Side-chain recognition of an Ig-like domain-containing protein by a nanobody

The target was an Ig-like domain-containing protein from Eutheria: MITEFLSLLCLGLSMGFEDEKKNETLTKPYLSALPSPVVEWGGNVTLRCQGHFQNVTFMLGKLQDSGYREEQRSAGHTAEFFLTNLEPKDSGTYFCAYKTMASQEWSEQSEHLQLEVTDDRGKHRAPPAGK

The starting nanobody, numbered sequentially rather than by an antibody scheme, was: QVQLQESGGGLVQAGGSLRLSCAASEHTRSIMALGWFRQAPGKEREFVAAINVFDDSTYYADSVKGRFTISRDNAKRTQYLQMSSLKPEDTAVYYCAASESLAGPRRPERYQYWGQGTQVTVSS

This is the structural model for those sequences.
Amino acid sequence: MITEFLSLLCLGLSMGFEDEKKNETLTKPYLSALPSPVVEWGGNVTLRCQGHFQNVTFMLGKLQDSGYREEQRSAGHTAEFFLTNLEPKDSGTYFCAYKTMASQEWSEQSEHLQLEVTDDRGKHRAPPAGK
Amino acid sequence: QVQLQESGGGLVQAGGSLRLSCAASEHTRSIMALGWFRQAPGKEREFVAAINVFDDSTYYADSVKGRFTISRDNAKRTQYLQMSSLKPEDTAVYYCAASESLAGPRRPERYQYWGQGTQVTVSS
């Protein structure tokens, strides 16, 4: 009988799973880079954070830089963070999250996104003599 | 691995103050929350305070709100719990903790790194 084998696994783990899900946190958003997570020195990128709820505050953060923080309130499900005139020091690991205005509780953070600003200072320095 | 070490515990009279410190052996790039929990004999470990390292939002158990303050000094890799107006019911082993999760700062299962604990005893 398949039932006695499966019921042992289902009773123990399934009931635990379902109880744990009743206390789940706010689901993580999706973070993407438009047009690309690789940007030339002086270039621009849009980091788009897509959540699951309307009327939340989105925040963009950077690992290893707790002083870096961008915020946007959004009536919709998405916030776009426009990063401009980027330099190699802006490279790093970015993430986003959102919080509801009512509870002040954060969602899970997004998957981490690696932003790379290429170190191409030669192209951006003053030209040699004659230019 | 991150290792956490508490200090500052001890014996204090009711109404007194203590400051607990928790030093981390190293930074990790993934820590999102710092917290304090406590456990009295025969009781479950309970949440005391937490701070979100992303935006410095603080969270407190109702039983300590207004009396305890959590803070951090990132340069020293240290978090603090300032305890004031201490009561006998605050007697417990206090644990500092660190989490890679931004969500659920009150939930002990969200914390991956734990100190060994420091005893706080409040005499009446």

All structures and effects on binding were computed, not measured.

The first mutant combined Phe54→Val in the binder's CDR2 with Leu102→Trp in CDR3, and was predicted to bind far worse. Phe54 had rested on target residues including Met59, Phe95 and Trp106, while Leu102 lay against Trp106 and formed a backbone hydrogen bond to the target's Gln109. The mutant had no reliable pose. Valine may have left a gap, or tryptophan may have crowded its neighbours.

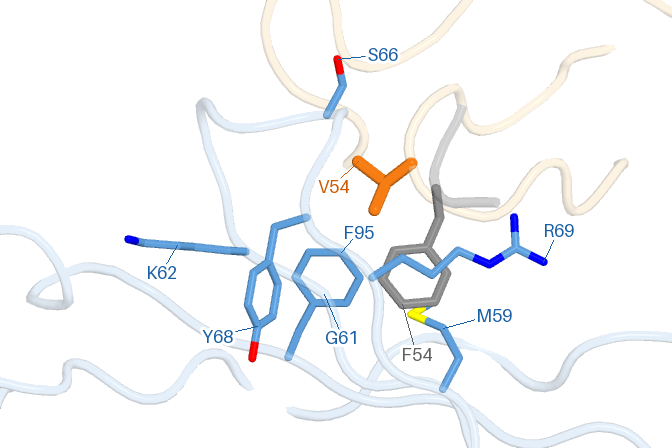
Phe54→Val near target Met59, Gly61 and Phe95, with the old side chain gray, the new one orange and target residues blue. The close-ups each come from a single predicted structure, whose polar contacts are dashed; the text goes by what most predictions agree on, which may be fewer bonds.

In the Arg110→Trp mutant, the modelled interaction was greatly weakened. This CDR3 arginine had formed a salt bridge with target Glu108 and a hydrogen bond to Thr25. No dependable pose emerged, suggesting that a bulky, neutral ring was a poor substitute for a flexible cation at this polar site.

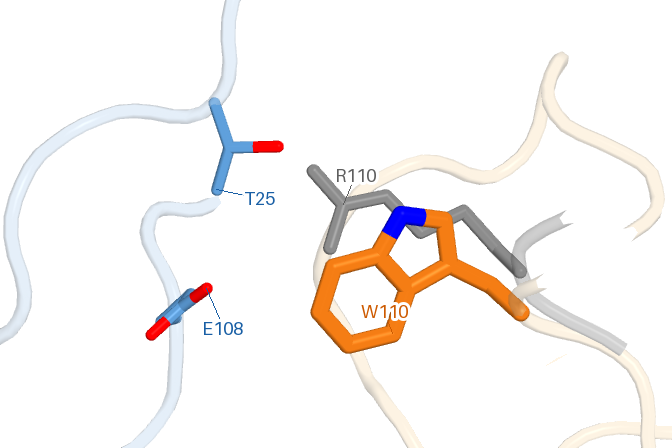
Arg110→Trp beside target Thr25 and Glu108.

The CDR2 edit Asn52→Ile improved predicted binding. Asparagine had only grazed the target's Trp106, whereas isoleucine packed against it, probably because a compact hydrocarbon suited the indole ring better than an amide did. Elsewhere, binder Met32 reached target Gln109, and binder Asp55 lost a salt bridge to Lys99. This mutant became the parent sequence, the basis for further edits and comparisons.

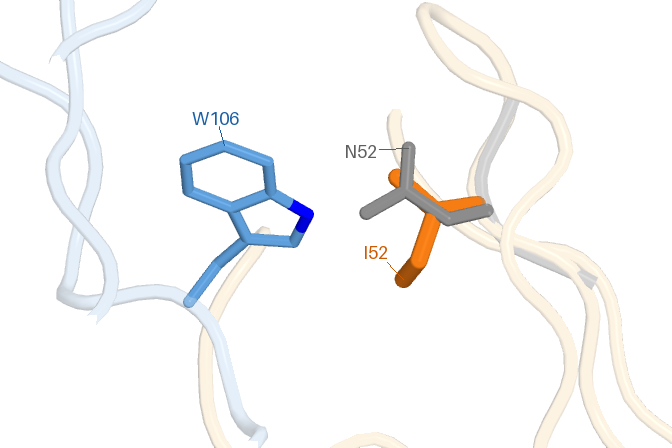
Asn52→Ile beside target Trp106.

Together, Ala103→His and Arg110→His in CDR3 were expected to weaken the complex. Ala103 had lain against target Glu108; histidine also reached Leu26 and Ser107 and hydrogen-bonded to the backbone of Trp106. His110, however, held no lasting contact, and the salt bridge to Glu108 disappeared. Its loss may have outweighed the extra packing, although the edits were not separated.

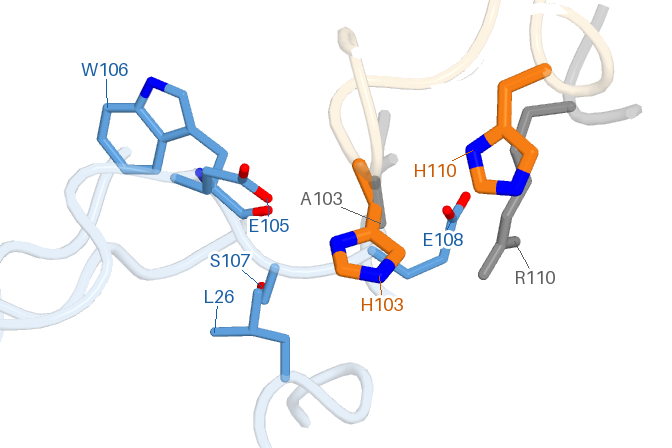
Ala103→His and Arg110→His with target Leu26, Trp106, Ser107 and Glu108.

In the model, Ile52→Tyr with Ala103→Arg left the binder much worse at binding. The old residues had packed against target Trp106 and Glu108, respectively, and the mutant could not be placed with confidence. Both edits added bulk, so crowding at either site was plausible.

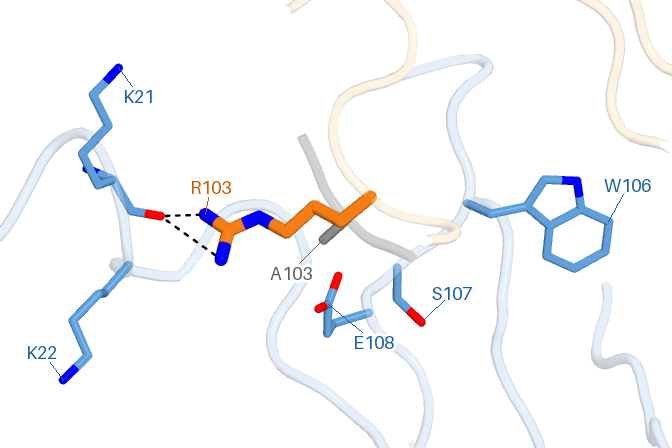
Ala103→Arg near target Lys21, Lys22, Trp106 and Glu108.

As a result of Asp55→Gly and Tyr59→Asp in CDR2, predicted affinity was essentially neither gained nor lost, and the parent sequence was kept. Asp55 had packed against and hydrogen-bonded to target Arg69 and Trp106, while glycine merely brushed Ser66 and Arg69. The binder's Tyr59 had hydrogen-bonded to the backbone of target Gln104, and aspartate found no regular partner. Neither original side chain seemed essential.

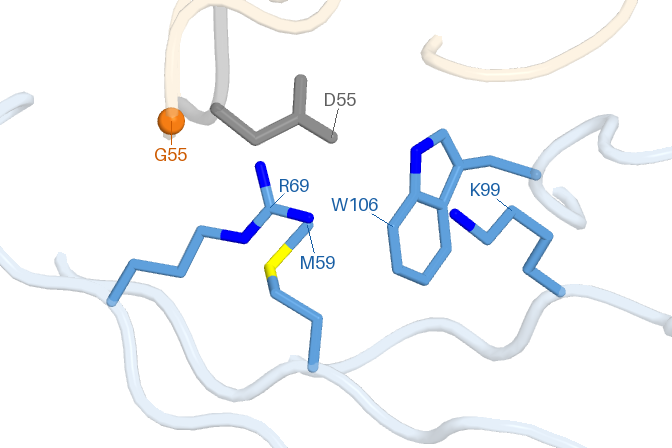
Asp55→Gly near target Met59, Arg69, Lys99 and Trp106.

Pairing Thr28→Ser in CDR1 with Leu102→Asp made the binder's predicted hold far worse, with no credible pose. Thr28 had scarcely met target Gln64, but Leu102 had packed against Trp106 and Gln109. A carboxylate is costly to strip of water, so placing one in this nonpolar contact was the likelier cause, though not an isolated one.

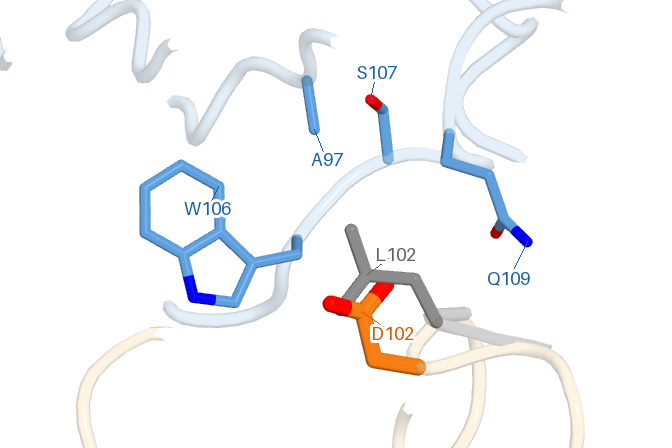
Leu102→Asp laid onto the parent's pose, near target Ala97, Trp106 and Gln109.

In the Ser101→Pro mutant, the computed interaction was weakened. This CDR3 serine had hydrogen-bonded to target Glu108, which proline only skimmed, and the adjacent binder residue Glu100 lost its backbone hydrogen bond to Gln109. Proline lacks both a hydroxyl and a backbone NH, and its rigid ring may have disturbed the alignment of the loop.

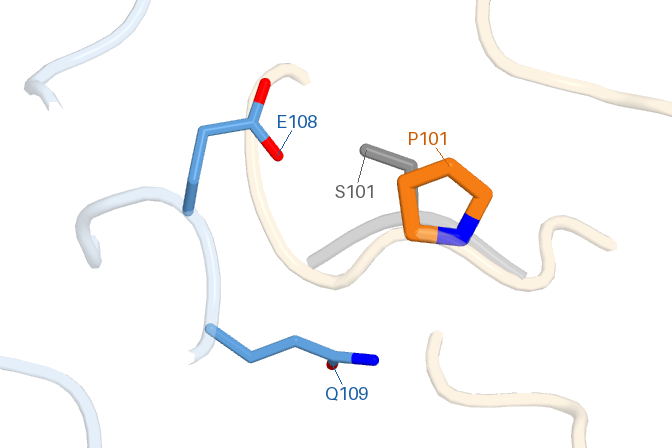
Ser101→Pro beside target Glu108 and Gln109.

The combination of Tyr59→Ile and Leu102→Ile worsened predicted binding. Ile59 gave up the hydrogen bond to target Gln104. Ile102 still met Trp106 and bonded to Gln109 through its backbone, but no longer packed against Gln109. Since losing Tyr59 had been tolerated before, suspicion fell on position 102, where isoleucine branches closer to the backbone than leucine does.

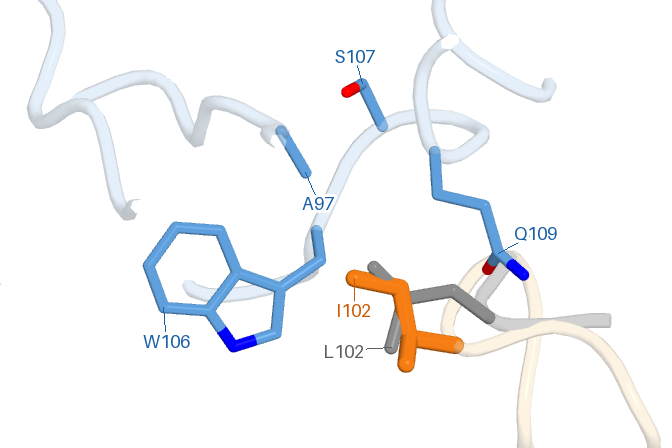
Leu102→Ile near target Ala97, Trp106, Ser107 and Gln109.

Tyr59→Lys with Ala103→Gly was expected to leave the complex about as stable, and was not carried forward. Lysine preserved the hydrogen bond to target Gln104 and added a salt bridge to Glu105, but binder Arg106 lost its own bridge to that glutamate. Glycine reduced the packing on Glu108 to a light touch, and binder Ser101 lost its hydrogen bond there. Gains and losses may have cancelled.

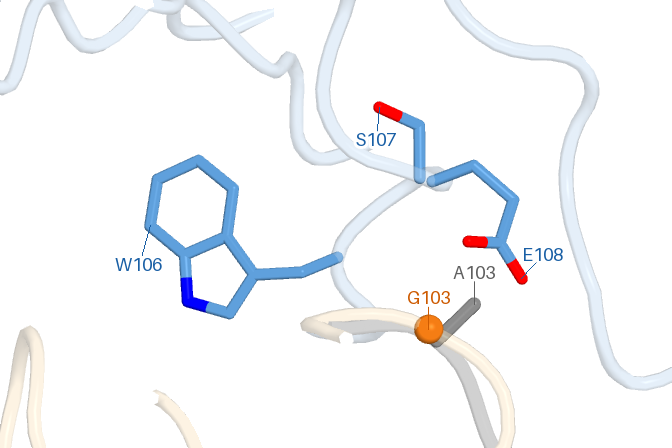
Ala103→Gly near target Trp106, Ser107 and Glu108.

In the model, Ile52→Phe with Asp55→Gln left the binder far poorer at binding, without a trustworthy pose. Both old residues had contacted target Trp106, and Asp55 had also engaged Arg69. This result echoed the Tyr52 mutant and hinted that an aromatic ring was too large at position 52, although each ring came with another edit.

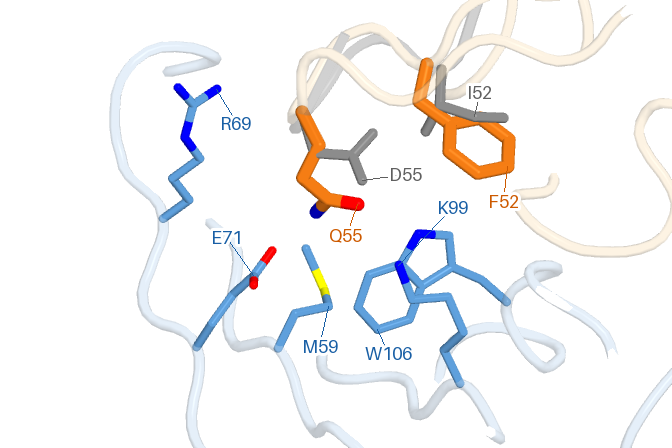
Asp55→Gln and Ile52→Phe with target Met59, Arg69, Lys99 and Trp106.

With Asp55→Tyr and the CDR3 edit Arg107→Leu, predicted affinity stayed about level, so the parent sequence stood. Tyrosine gave up aspartate's hydrogen bonds to target Arg69 and Trp106, but packed against Met59 and Trp106 and bonded to the Met59 backbone. Binder residue 107 had no persistent contact in either form. Position 55 thus appeared to accept very different sizes.

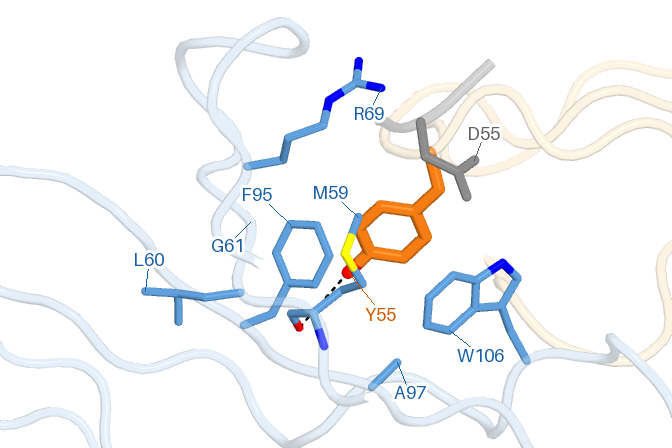
Asp55→Tyr near target Met59, Arg69, Phe95 and Trp106.

Phe54→Tyr together with Arg107→Leu was predicted to make the nanobody bind better, and both edits entered the parent sequence. Tyrosine kept the ring's packing on target Met59 and Phe95, extended it to Lys62 and Ser66, and hydrogen-bonded to the Lys62 backbone. Binder Asp55 regained its bridge to Lys99, and Leu102 exchanged packing on Gln109 for target Met59, while Ser101 lost its bond to Glu108. Leu107 again stayed clear of the target. The added hydroxyl was therefore an attractive explanation, though it was never tested alone.

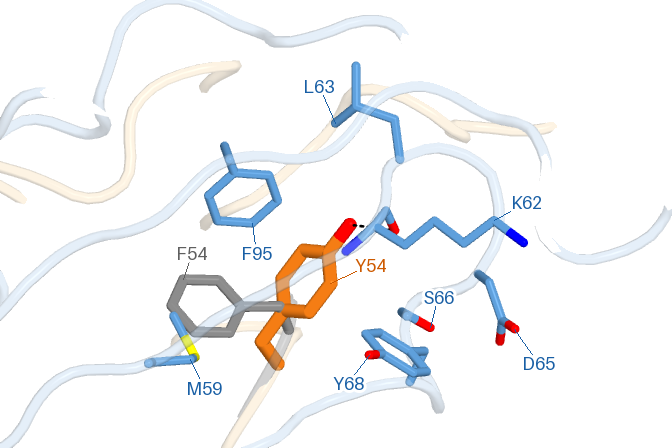
Phe54→Tyr near target Met59, Lys62, Ser66 and Phe95.

In the mutant carrying Arg29→Ile in CDR1 and Gln112→Val in CDR3, the modelled interaction was strengthened. Arg29 had lain against target Gln64 and shared a backbone hydrogen bond with it. Isoleucine instead packed against Leu63, a natural partner for a hydrocarbon, and binder Ser101 recovered its bond to Glu108. Residue 112 made no consistent contact before or after, but an indirect contribution could not be excluded. Both edits were retained.

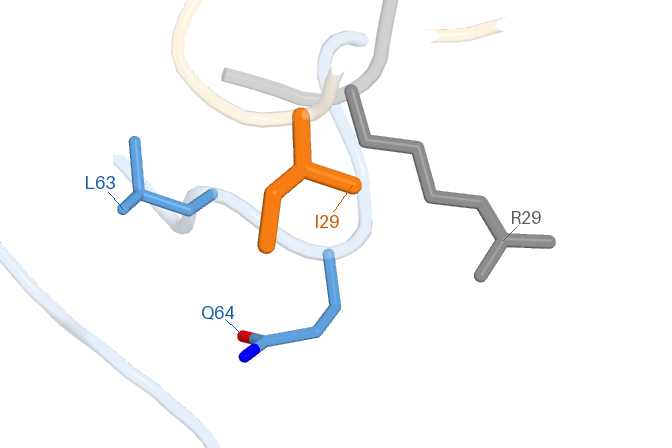
Arg29→Ile beside target Leu63 and Gln64.

The single edit Tyr54→Arg sharply worsened predicted binding and left no convincing pose. Tyrosine had packed against target Met59, Gly61, Lys62, Ser66 and Phe95, with hydrogen bonds to Lys62 and Arg69. Arginine presumably could not replace the ring on this partly nonpolar surface, and it brought positive charge toward basic residues.

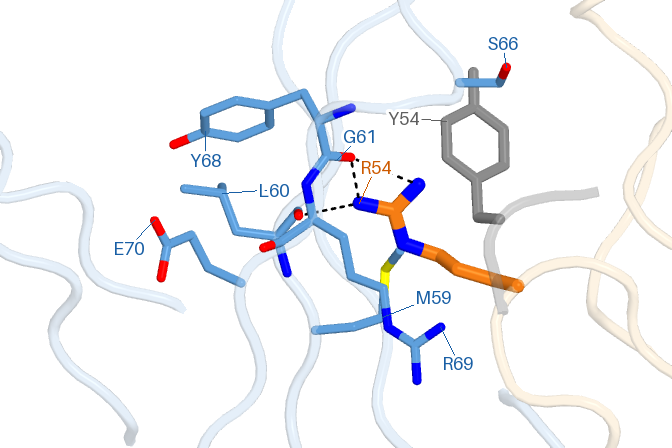
Tyr54→Arg near target Met59, Gly61, Ser66 and Arg69.

Ser30→Gly in CDR1 was expected to strengthen the complex, and it joined the parent sequence. Serine had made no sustained contact, and glycine only brushed target Leu63, so contacts did not explain the gain. Glycine's backbone freedom may have helped the loop settle.

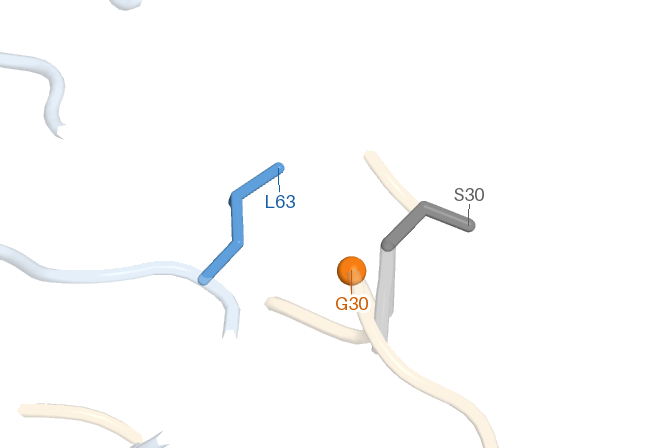
Ser30→Gly beside target Leu63.

In the model, Leu102→Thr left the binder far worse at binding. Leucine had packed against target Met59, Phe95 and Trp106. Threonine kept the backbone hydrogen bond to Gln109 and added bonds to Ser107 and Gln109, but lost that packing, while binder Pro105 parted from target Glu105. The new polar contacts apparently could not repay the loss of a well-fitted hydrophobic side chain.

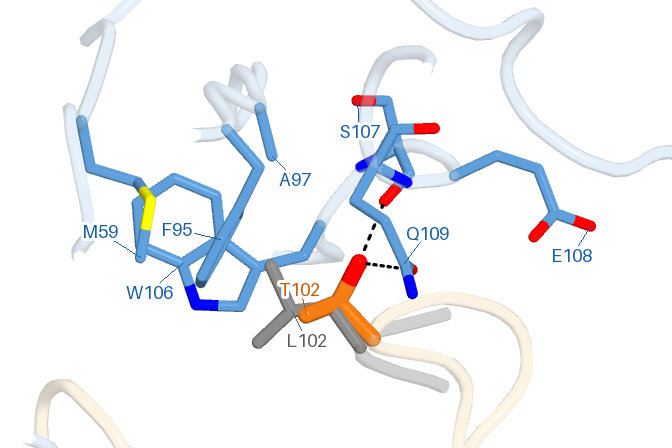
Leu102→Thr near target Met59, Phe95, Trp106, Ser107 and Gln109.

The best design carried Arg29→Ile, Ser30→Gly, Asn52→Ile, Phe54→Tyr, Arg107→Leu and Gln112→Val. It had a confidently modelled interface and was predicted to bind far better than the starting nanobody. Its sequence was: QVQLQESGGGLVQAGGSLRLSCAASEHTIGIMALGWFRQAPGKEREFVAAIIVYDDSTYYADSVKGRFTISRDNAKRTQYLQMSSLKPEDTAVYYCAASESLAGPRLPERYVYWGQGTQVTVSS

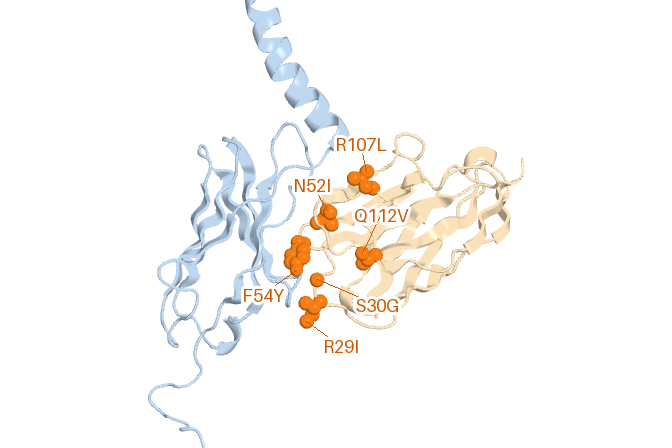
The final complex, with the target pale blue, the binder pale orange and side chains that differ from the start as orange spheres.

The predictions favored a binder that covered the target's Met59 and Phe95, both in strands, and the loop residue Trp106 with closely fitted side chains. Binder position 54 did best with an aromatic ring, particularly a tyrosine able to reach the Lys62 backbone. Position 102 did best with leucine, as every mutant that replaced it fared worse, and position 52 with isoleucine. Around this core, the favored arrangement placed Ile29 against target Leu63, with glycine at position 30, and kept Arg110 paired with target Glu108 and the backbone of binder residues 100 and 102 bonded to target Gln109.

Binder positions 55 and 59 appeared more permissive, and position 103 was best left small. The predictions disfavored arginine at 54, polar residues at 102, proline at 101 and loss of the cation at 110. On the weaker evidence of paired edits, they also disfavored aromatic rings at 52, valine at 54, and tryptophan or isoleucine at 102.